# Nanobody mutations against a dinitrogenase iron-molybdenum cofactor biosynthesis domain-containing protein

Target sequence: MRIAFASEDKMGLSGEVSAHFGRCPYYTFLEVEDGKVKKWEVLDNPYHGNHAPGKVPEFIHSCKADVIIAGGMGPRAIDFFDGFGIEAVTGAFGNIEDTLNAYLRGELRGAGGCHHDHPDSCGGH

Starting nanobody, numbered sequentially along the chain: QLQLVESGGGLVQAGGSMRLSCAASRNIASFVVGWHRQAPGKQRELVAKILGEDTQYADSVKGRFTISRDNTKNTVYLQMNSLKVEDTAVYYCAAFDVEAGRIYWGQGTQVTVSS

A model of the two together, with the target as the first chain:
């Protein structure tokens, strides 16, 4: 499974998840098998500062990601990810490795209702 | 404007095989086409998708399921082998028109795998 993280930096597993899926400077891609990271890479966001809908989702799809994890994304972005068959996960904050482990434990899926209002307020469903 | 009709579902014994078909009312060669499934009480999940010649599969079905397409018939197939009870779900065909940003869904076909 290949998981993309919207990222604030190039630090890989030690890096920070970005609050917005499409305005982040980088994406970190993790190859995960049996709950373990086999390898990772970091790519620049080619659309950093670009707001055209569909361009970032198409880029993530071209990178073969199965999952995209970020702090938030708008409903149009979610629609594009659904159309590409990419699982969109919102409400993620902090360290990438910690966020990966929470996702693999099923803890982030319950936070999918939080988008752009306030990241700290995602406490219930 | 685009209609998708799934067929081929039904009852099958564990270890058996089944082929699903998704017939489109018009050309979908440029669309992202996928099979999704939803078991009772669970979220809908992607099973397999195809764009052009590029195919991708959920880890749970790799090596058992094969997606393919026949663009002359506007049809996408899912060959399901070595079926397990956990494969029991309603299977949906989806076609995503990337240029329009629009997804179309079929009505679904039931697959029931008995032990």
């Amino acid at each position: 499974m290949r998981i993309a993280f919207a990222s604030e930096d190039k630090m890989g597993l030690s890096g920070e998840v970005s609050a917005h899926f499409g305005r982040c400077p980088y994406y970190t891609f993790l190859e995960v098998e049996d709950g373990k990271v086999k390898k990772w890479e970091v790519l620049d966001n080619p659309y950093h500062g670009n707001h055209a809908p569909g361009k970032v989702p198409e880029f993530i799809h071209s990178c073969k990601a199965d999952v995209i994890i970020a702090g938030g994304m708008g409903p149009r972005a979610i629609d594009f990810f659904d159309g590409f068959g990419i699982e969109a996960v919102t409400g993620a904050f902090g360290n990438i490795e910690d966020t990966l482990n929470a996702y693999l434990r099923g803890e982030l899926r319950g936070a999918g209702g939080c988008h752009h209002d306030h990241p700290d307020s995602c406490g219930g469903h | 404007q685009l209609q998708l009709v799934e067929s081929g579902g039904g009852l099958v014994q564990a270890g058996g095989s089944m082929r699903l078909s998704c017939a489109a009312s018009r050309n979908i060669a440029s669309f992202v086409v996928g099979w999704h499934r939803q078991a009772p009480g669970k979220q809908r999940e992607l099973v397999a998708k195809i764009l052009g010649e590029d195919t991708q599969y959920a880890d749970s079905v790799k090596g058992r399921f094969t997606i393919s397409r026949d663009n002359t018939k506007n049809t996408v197939y899912l060959q399901m082998n070595s079926l397990k009870v956990e494969d029991t779900a309603v299977y949906y065909c989806a076609a995503f028109d990337v240029e329009a940003g629009r997804i179309y869904w079929g009505q679904g076909t039931q697959v029931t795998v008995s032990s």

All structures and outcomes here are computed predictions, untested by experiment.

## Round 1: Phe96Gln and Ile103Leu

What do Phe96Gln and Ile103Leu, both in CDR3, do to affinity? They are predicted to reduce it, so the starting design remains the parent, the best design so far.

Phe96 rests against the target's Phe80, Gly83 and Phe84, while Ile103 grazes target Asp82 and Gly83. The variant cannot be placed reliably. Losing an aromatic ring from a hydrophobic patch is a plausible cause, though neither mutation is isolated.

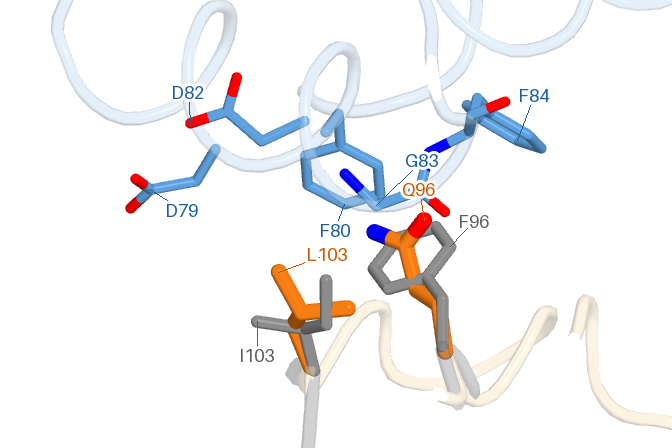
Phe96Gln and Ile103Leu are overlaid on the parent's pose, with old side chains gray, new ones orange, and target residues, including Phe80, Asp82 and Phe84, blue. Only one of the repeated predictions is pictured each time, with dashes for its possible hydrogen bonds; some don't hold up in repeat predictions, and the text doesn't count them.

## Round 2: Asp54Pro and Gly101Ser

Do Asp54Pro and Gly101Ser strengthen or weaken the complex? They weaken it in the model, and both are dropped.

Asp54 in CDR2 forms a salt bridge with target Lys64, and Gly101 in CDR3 brushes target Phe80. No dependable pose emerges. Proline removes the charge, and both mutations restrict the backbone, so either could be responsible.

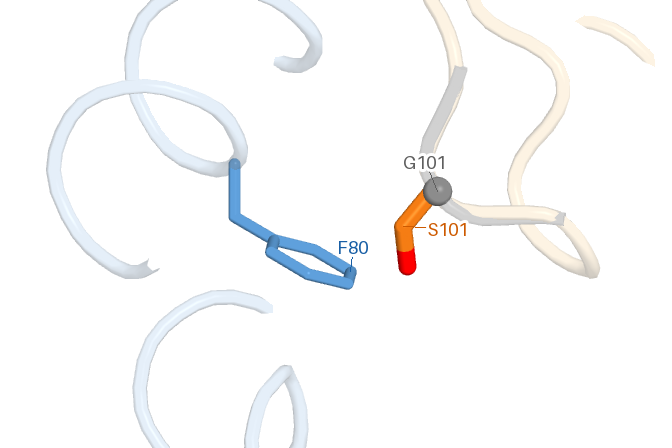
Gly101Ser is overlaid on the parent's pose beside target Phe80.

## Round 3: Val32Phe and Asp54Lys

Do Val32Phe and Asp54Lys raise binding? They don't; they lower predicted binding, and the parent stays.

Val32 in CDR1 touches target Phe84, and Asp54 pairs with target Lys64. The variant's placement is uncertain. Phenylalanine may crowd the first site, or lysine may be repelled at the second.

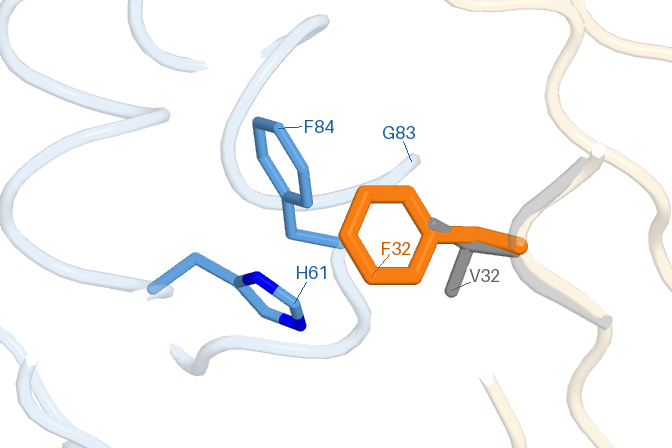
Val32Phe is overlaid on the parent's pose near target His61, Gly83 and Phe84.

## Round 4: Leu51Tyr

What does Leu51Tyr in CDR2 do to affinity? It raises predicted affinity greatly, and the variant becomes the parent.

Leucine only skims target His61. Tyrosine lies against the target's Glu58, His61 and Phe84 and hydrogen-bonds to Glu58. The binder's Asp54 and Gln56 also gain hydrogen bonds to target His61, the latter to its backbone. The larger ring probably covers surface that leucine cannot reach and helps seat the neighboring residues.

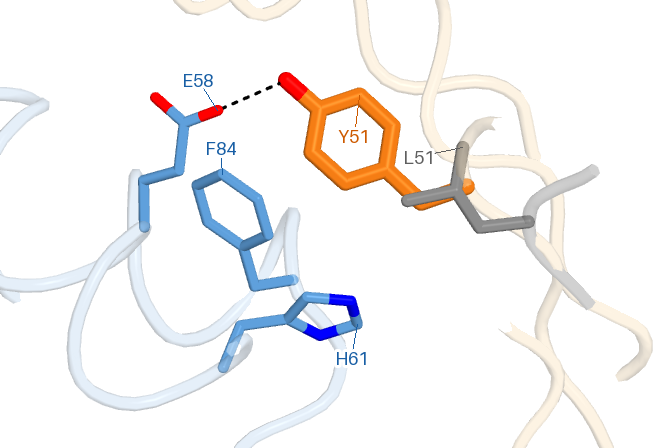
Leu51Tyr is shown with target Glu58, His61 and Phe84.

## Round 5: Lys49Asn

Does Lys49Asn in CDR2 strengthen or weaken the complex? It is predicted to do neither, so Lys49 stays.

Asparagine keeps lysine's hydrogen bonds to target His61 and the Phe84 backbone, but it does not nestle against His61, and binder Tyr51 stops doing so too. Binder Asp54 trades its bonds to target His61 and Lys64 for contact with Ser62. New hydrogen bonds, from binder Thr55 to target Lys64 and binder Gln56 to target Gly85, may offset these losses.

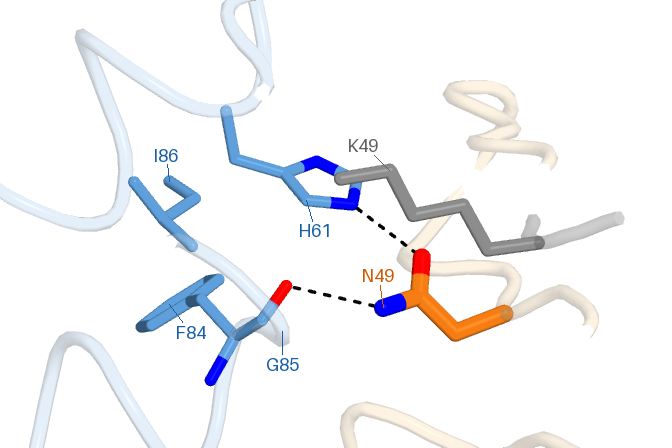
Lys49Asn is shown with target His61, Phe84 and Gly85.

## Round 6: Phe96Leu and Glu99Ser

Do Phe96Leu and Glu99Ser raise binding? They don't; predicted binding falls steeply, and neither is kept.

The variant has no trustworthy pose. In the parent's CDR3, Phe96 covers target Phe80, Gly83 and Phe84, whereas Glu99 makes no consistent contact. That points toward the lost ring, although the paired change cannot prove it.

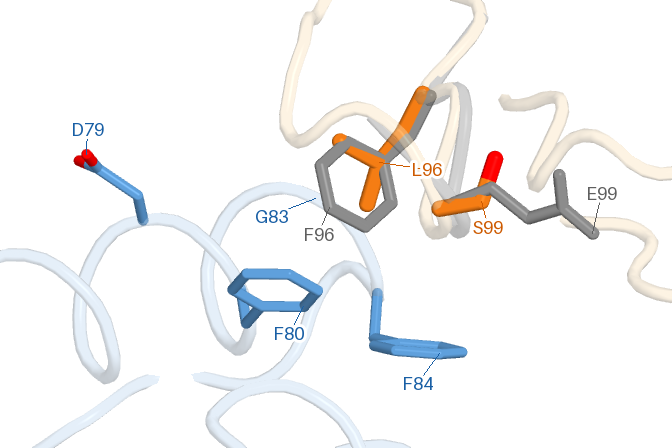
Phe96Leu and Glu99Ser are overlaid on the parent's pose near target Phe80, Gly83 and Phe84.

## Round 7: Lys49Leu

How does Lys49Leu affect affinity? It sharply reduces computed affinity and is discarded.

Lys49 hydrogen-bonds to target His61 and the Phe84 backbone, and with leucine the model finds no convincing pose. Asparagine preserves both bonds and is tolerated, while leucine's side chain can make neither. Hydrogen bonding therefore seems to matter more here than positive charge.

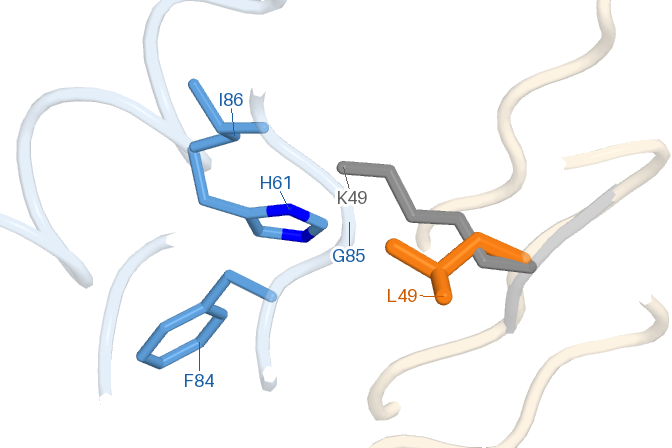
Lys49Leu is overlaid on the parent's pose near target His61 and Phe84.

## Round 8: Asp54Arg

Does Asp54Arg strengthen or weaken the complex? It weakens the modelled complex greatly, so Asp54 stays.

Aspartate bonds to target His61 and Lys64, while the arginine variant cannot be positioned with confidence. Round 5 loses both bonds without an overall penalty, so the trouble may lie in arginine's bulk or its positive charge beside target Lys64.

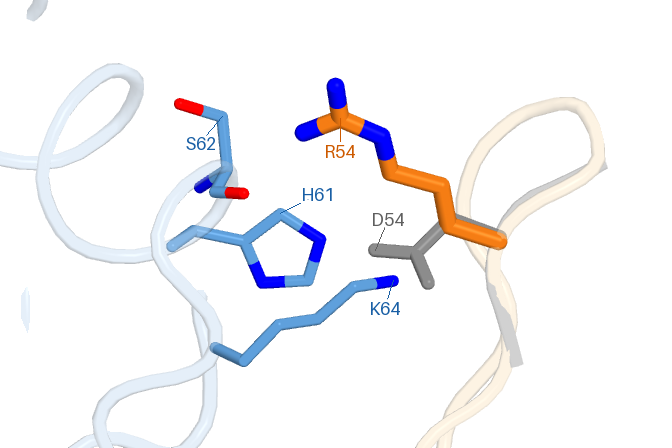
Asp54Arg is overlaid on the parent's pose near target His61, Ser62 and Lys64.

## Round 9: Phe96Ser and Ile103Leu

Do Phe96Ser and Ile103Leu raise binding? No, predicted binding is far lower, and the parent is unchanged.

No reliable pose is found. Ile103 only brushes target Gly83, whereas Phe96 spans target Phe80, Gly83 and Phe84. Small, polar serine probably cannot cover that patch, though its effect is not separated from leucine's.

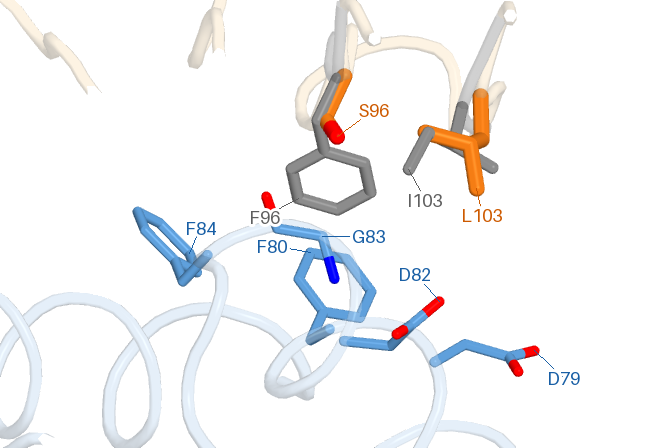
Phe96Ser and Ile103Leu are overlaid on the parent's pose near target Phe80, Asp82, Gly83 and Phe84.

## Round 10: Gln56Tyr

What does Gln56Tyr in CDR2 do to affinity? It cuts predicted affinity severely and is set aside.

Glutamine hydrogen-bonds to the backbone of target His61 and lies along Lys64. Tyrosine merely grazes target Asp66. The binder's Lys49 and Asp54 each lose a contact with target His61, and Tyr51 loses its packing against target Glu58. The rigid ring apparently cannot reproduce the amide's bond and unsettles its neighbors.

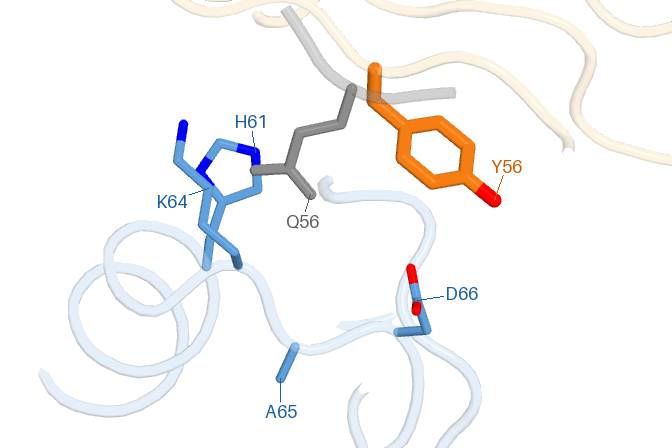
Gln56Tyr is shown with target His61, Lys64 and Asp66.

## Round 11: Ile103Gln

Does Ile103Gln strengthen or weaken the complex? It is expected to weaken it, so the parent stands.

Isoleucine lightly touches target Gly83, and glutamine sits just as loosely by Asp82 and Gly83. Binder Asp54 also loses its hydrogen bond to target His61. A hydrophobic side chain may suit this edge better, but the local contacts explain little.

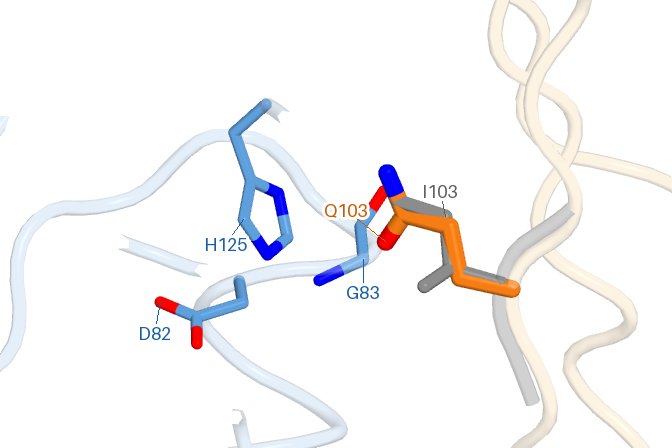
Ile103Gln is shown near target Asp82 and Gly83, with the parent overlaid on the variant's pose.

## Round 12: Phe96Asp

Does Phe96Asp raise binding? It doesn't; computed binding drops heavily, and Phe96 stays.

The ring that meets target Phe80, Gly83 and Phe84 gives way to a short, charged group, and the pose becomes uncertain. Burying a carboxylate against nonpolar surface is costly, which probably compounds the loss of the ring.

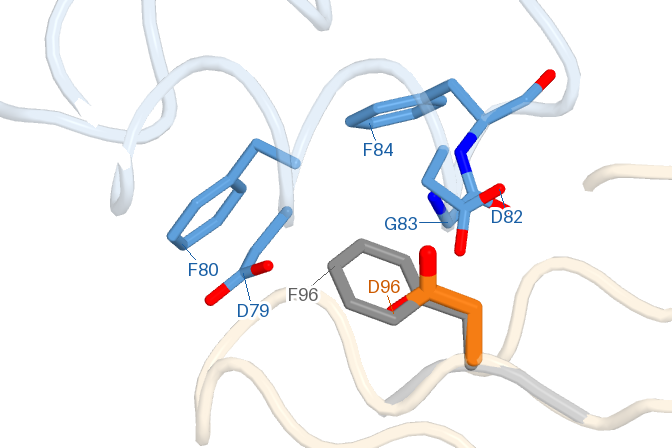
Phe96Asp is overlaid on the parent's pose near target Phe80, Gly83 and Phe84.

## Round 13: Val32Leu

What does Val32Leu do to affinity? It raises predicted affinity, and Leu32 joins Tyr51 in the parent.

Both side chains rest on target Phe84, so the contacts alone do not explain the gain. Leucine reaches farther and may fit more snugly against that ring.

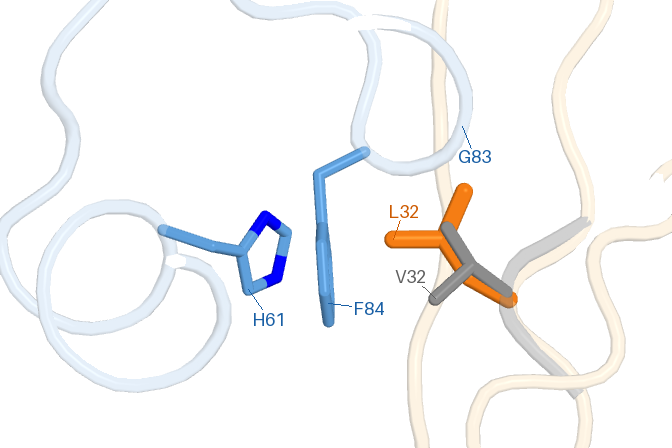
Val32Leu is shown near target His61, Gly83 and Phe84, with the earlier binder overlaid on the variant's pose.

## Round 14: Gln56Met

Does Gln56Met strengthen or weaken the complex? It weakens it greatly in the prediction and is not kept.

Glutamine's bond to the target's His61 backbone and its packing against Lys64 give way to faint contact with Lys64 and Asp66. Binder Lys49 and Asp54 also lose their hold on target His61. Methionine is similar in size to glutamine, so this result and round 10 suggest that the amide matters.

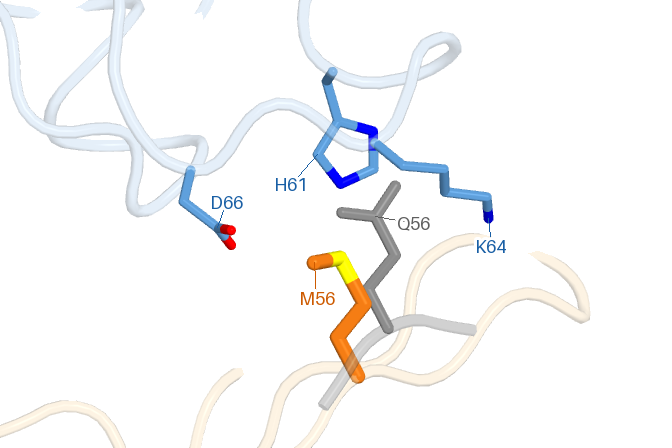
Gln56Met is shown with target His61, Lys64 and Asp66.

## Round 15: Phe96Trp

Does Phe96Trp raise binding? It doesn't; modelled binding is far lower, and phenylalanine remains.

Tryptophan still meets target Phe80 and Gly83 and adds a hydrogen bond to the Asp79 backbone, but it leaves Phe84. The binder shifts, gaining contacts with target Gly83 and Gly54, while its Lys49 parts from target His61 and its Asp54 from target Lys64. The larger ring seems to displace CDR2, costing more than the new contacts return.

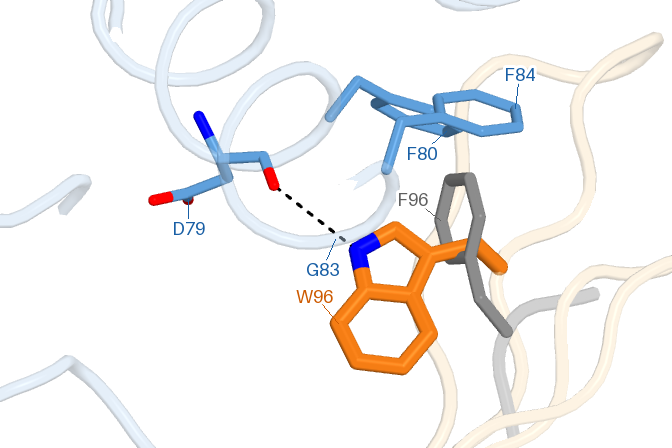
Phe96Trp is shown with target Asp79, Phe80, Gly83 and Phe84.

## Round 16: Tyr51Trp and Ile103Leu

What do Tyr51Trp and Ile103Leu do to affinity? Together they raise predicted affinity, and both enter the parent.

The pose shifts. Trp51 keeps tyrosine's packing against target Glu58, His61 and Phe84 without the hydrogen bond to Glu58, suggesting that a broad ring matters more than that bond. Leu103 settles against target Asp82 and Gly83, where isoleucine only skims Gly83. Either mutation, or both, could supply the gain.

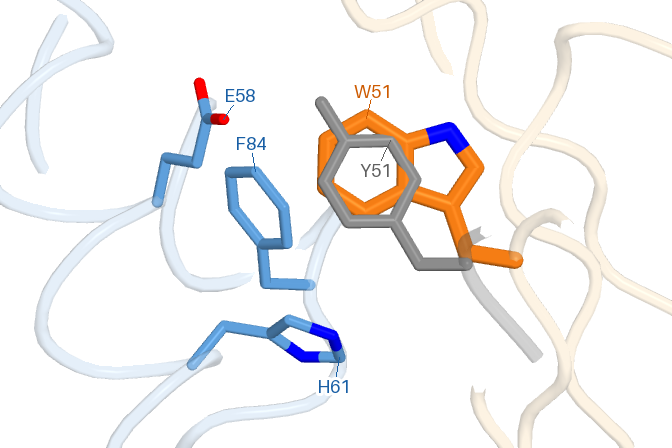
Tyr51Trp is shown with target Glu58, His61 and Phe84.

## Round 17: Val98Tyr

Does Val98Tyr in CDR3 strengthen or weaken the complex? Neither; predicted strength is about the same, so Val98 stays.

Valine contacts target Phe84. In a shifted pose, tyrosine also reaches target Gly54, Glu58 and Phe80 and hydrogen-bonds to Glu58. The contacts do not explain why this wider reach brings no benefit.

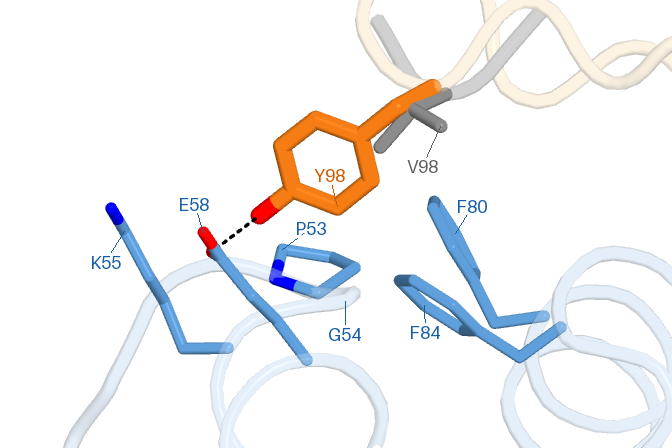
Val98Tyr is shown with target Gly54, Glu58, Phe80 and Phe84.

## Round 18: Leu103Val

Does Leu103Val raise binding? It doesn't; it lowers predicted binding drastically, and leucine is retained.

Leu103 presses against target Asp82 and Gly83, while the valine variant lacks a dependable pose. Valine is shorter and, like isoleucine, branches close to the backbone, so it may fail to reach this surface.

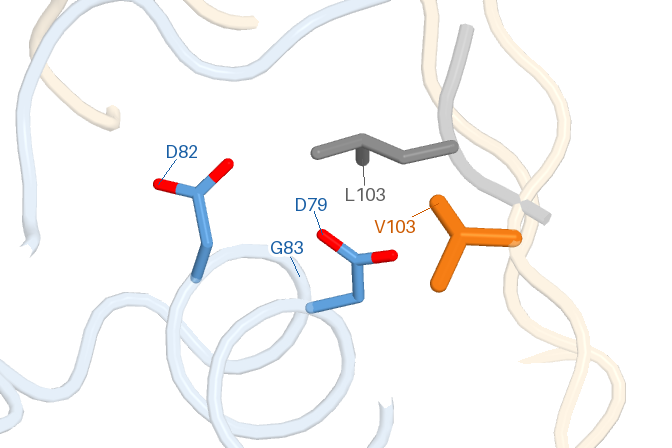
Leu103Val is overlaid on the parent's pose near target Asp79, Asp82 and Gly83.

## Round 19: Leu32Ile and Lys49Ser

What do Leu32Ile and Lys49Ser do to affinity? They greatly reduce it in the model, and both are dropped.

Leu32 sits on target Phe84, and Lys49 bonds to target His61 and the Phe84 backbone. The variant's placement is unresolved. Serine may be too short to make those bonds, or isoleucine's branching may fit poorly.

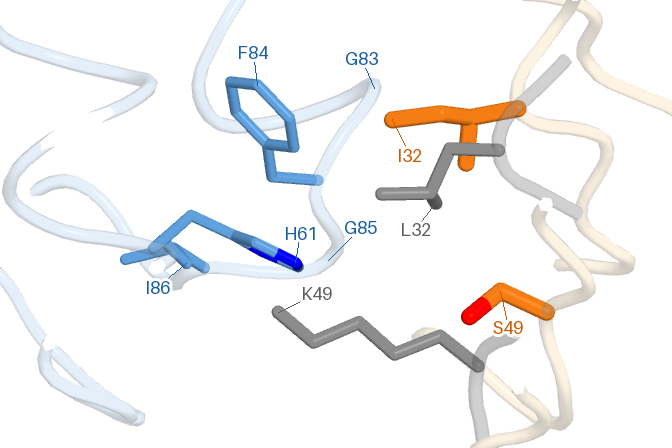
Leu32Ile and Lys49Ser are overlaid on the parent's pose near target His61 and Phe84.

## The resulting design

The best design carries Val32Leu, Leu51Trp (by way of tyrosine) and Ile103Leu. It has a confidently modelled interface and is predicted to bind far better than the start.

Its sequence: QLQLVESGGGLVQAGGSMRLSCAASRNIASFLVGWHRQAPGKQRELVAKIWGEDTQYADSVKGRFTISRDNTKNTVYLQMNSLKVEDTAVYYCAAFDVEAGRLYWGQGTQVTVSS

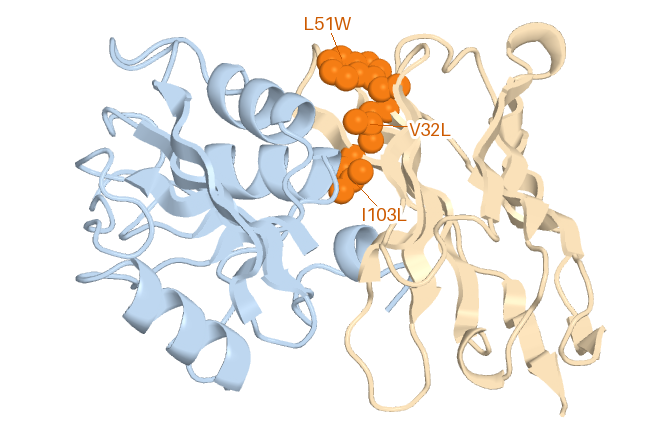
The whole final complex is shown with the target pale blue, the binder pale orange and the side chains that differ from the start as orange spheres.

## What this target wants from a binder

The predictions favor well-fitted hydrophobic side chains around the target's Phe80, Gly83 and Phe84. Binder position 96 does best with phenylalanine: aspartate and tryptophan each fare badly, as do paired changes that include glutamine, leucine or serine. Leucine is favored at 32 and appears to suit 103, where valine and glutamine are best avoided. Position 98 accepts valine or tyrosine.

Around the target's Glu58, His61 and Lys64, the predictions favor a large aromatic ring at binder position 51, supported by polar neighbors. These are lysine or asparagine at 49, aspartate at 54 and glutamine at 56. They disfavor leucine at 49, a positive side chain at 54, and methionine or tyrosine at 56. Extra contacts alone do not ensure better predicted binding, particularly when they pull CDR2 away from target His61.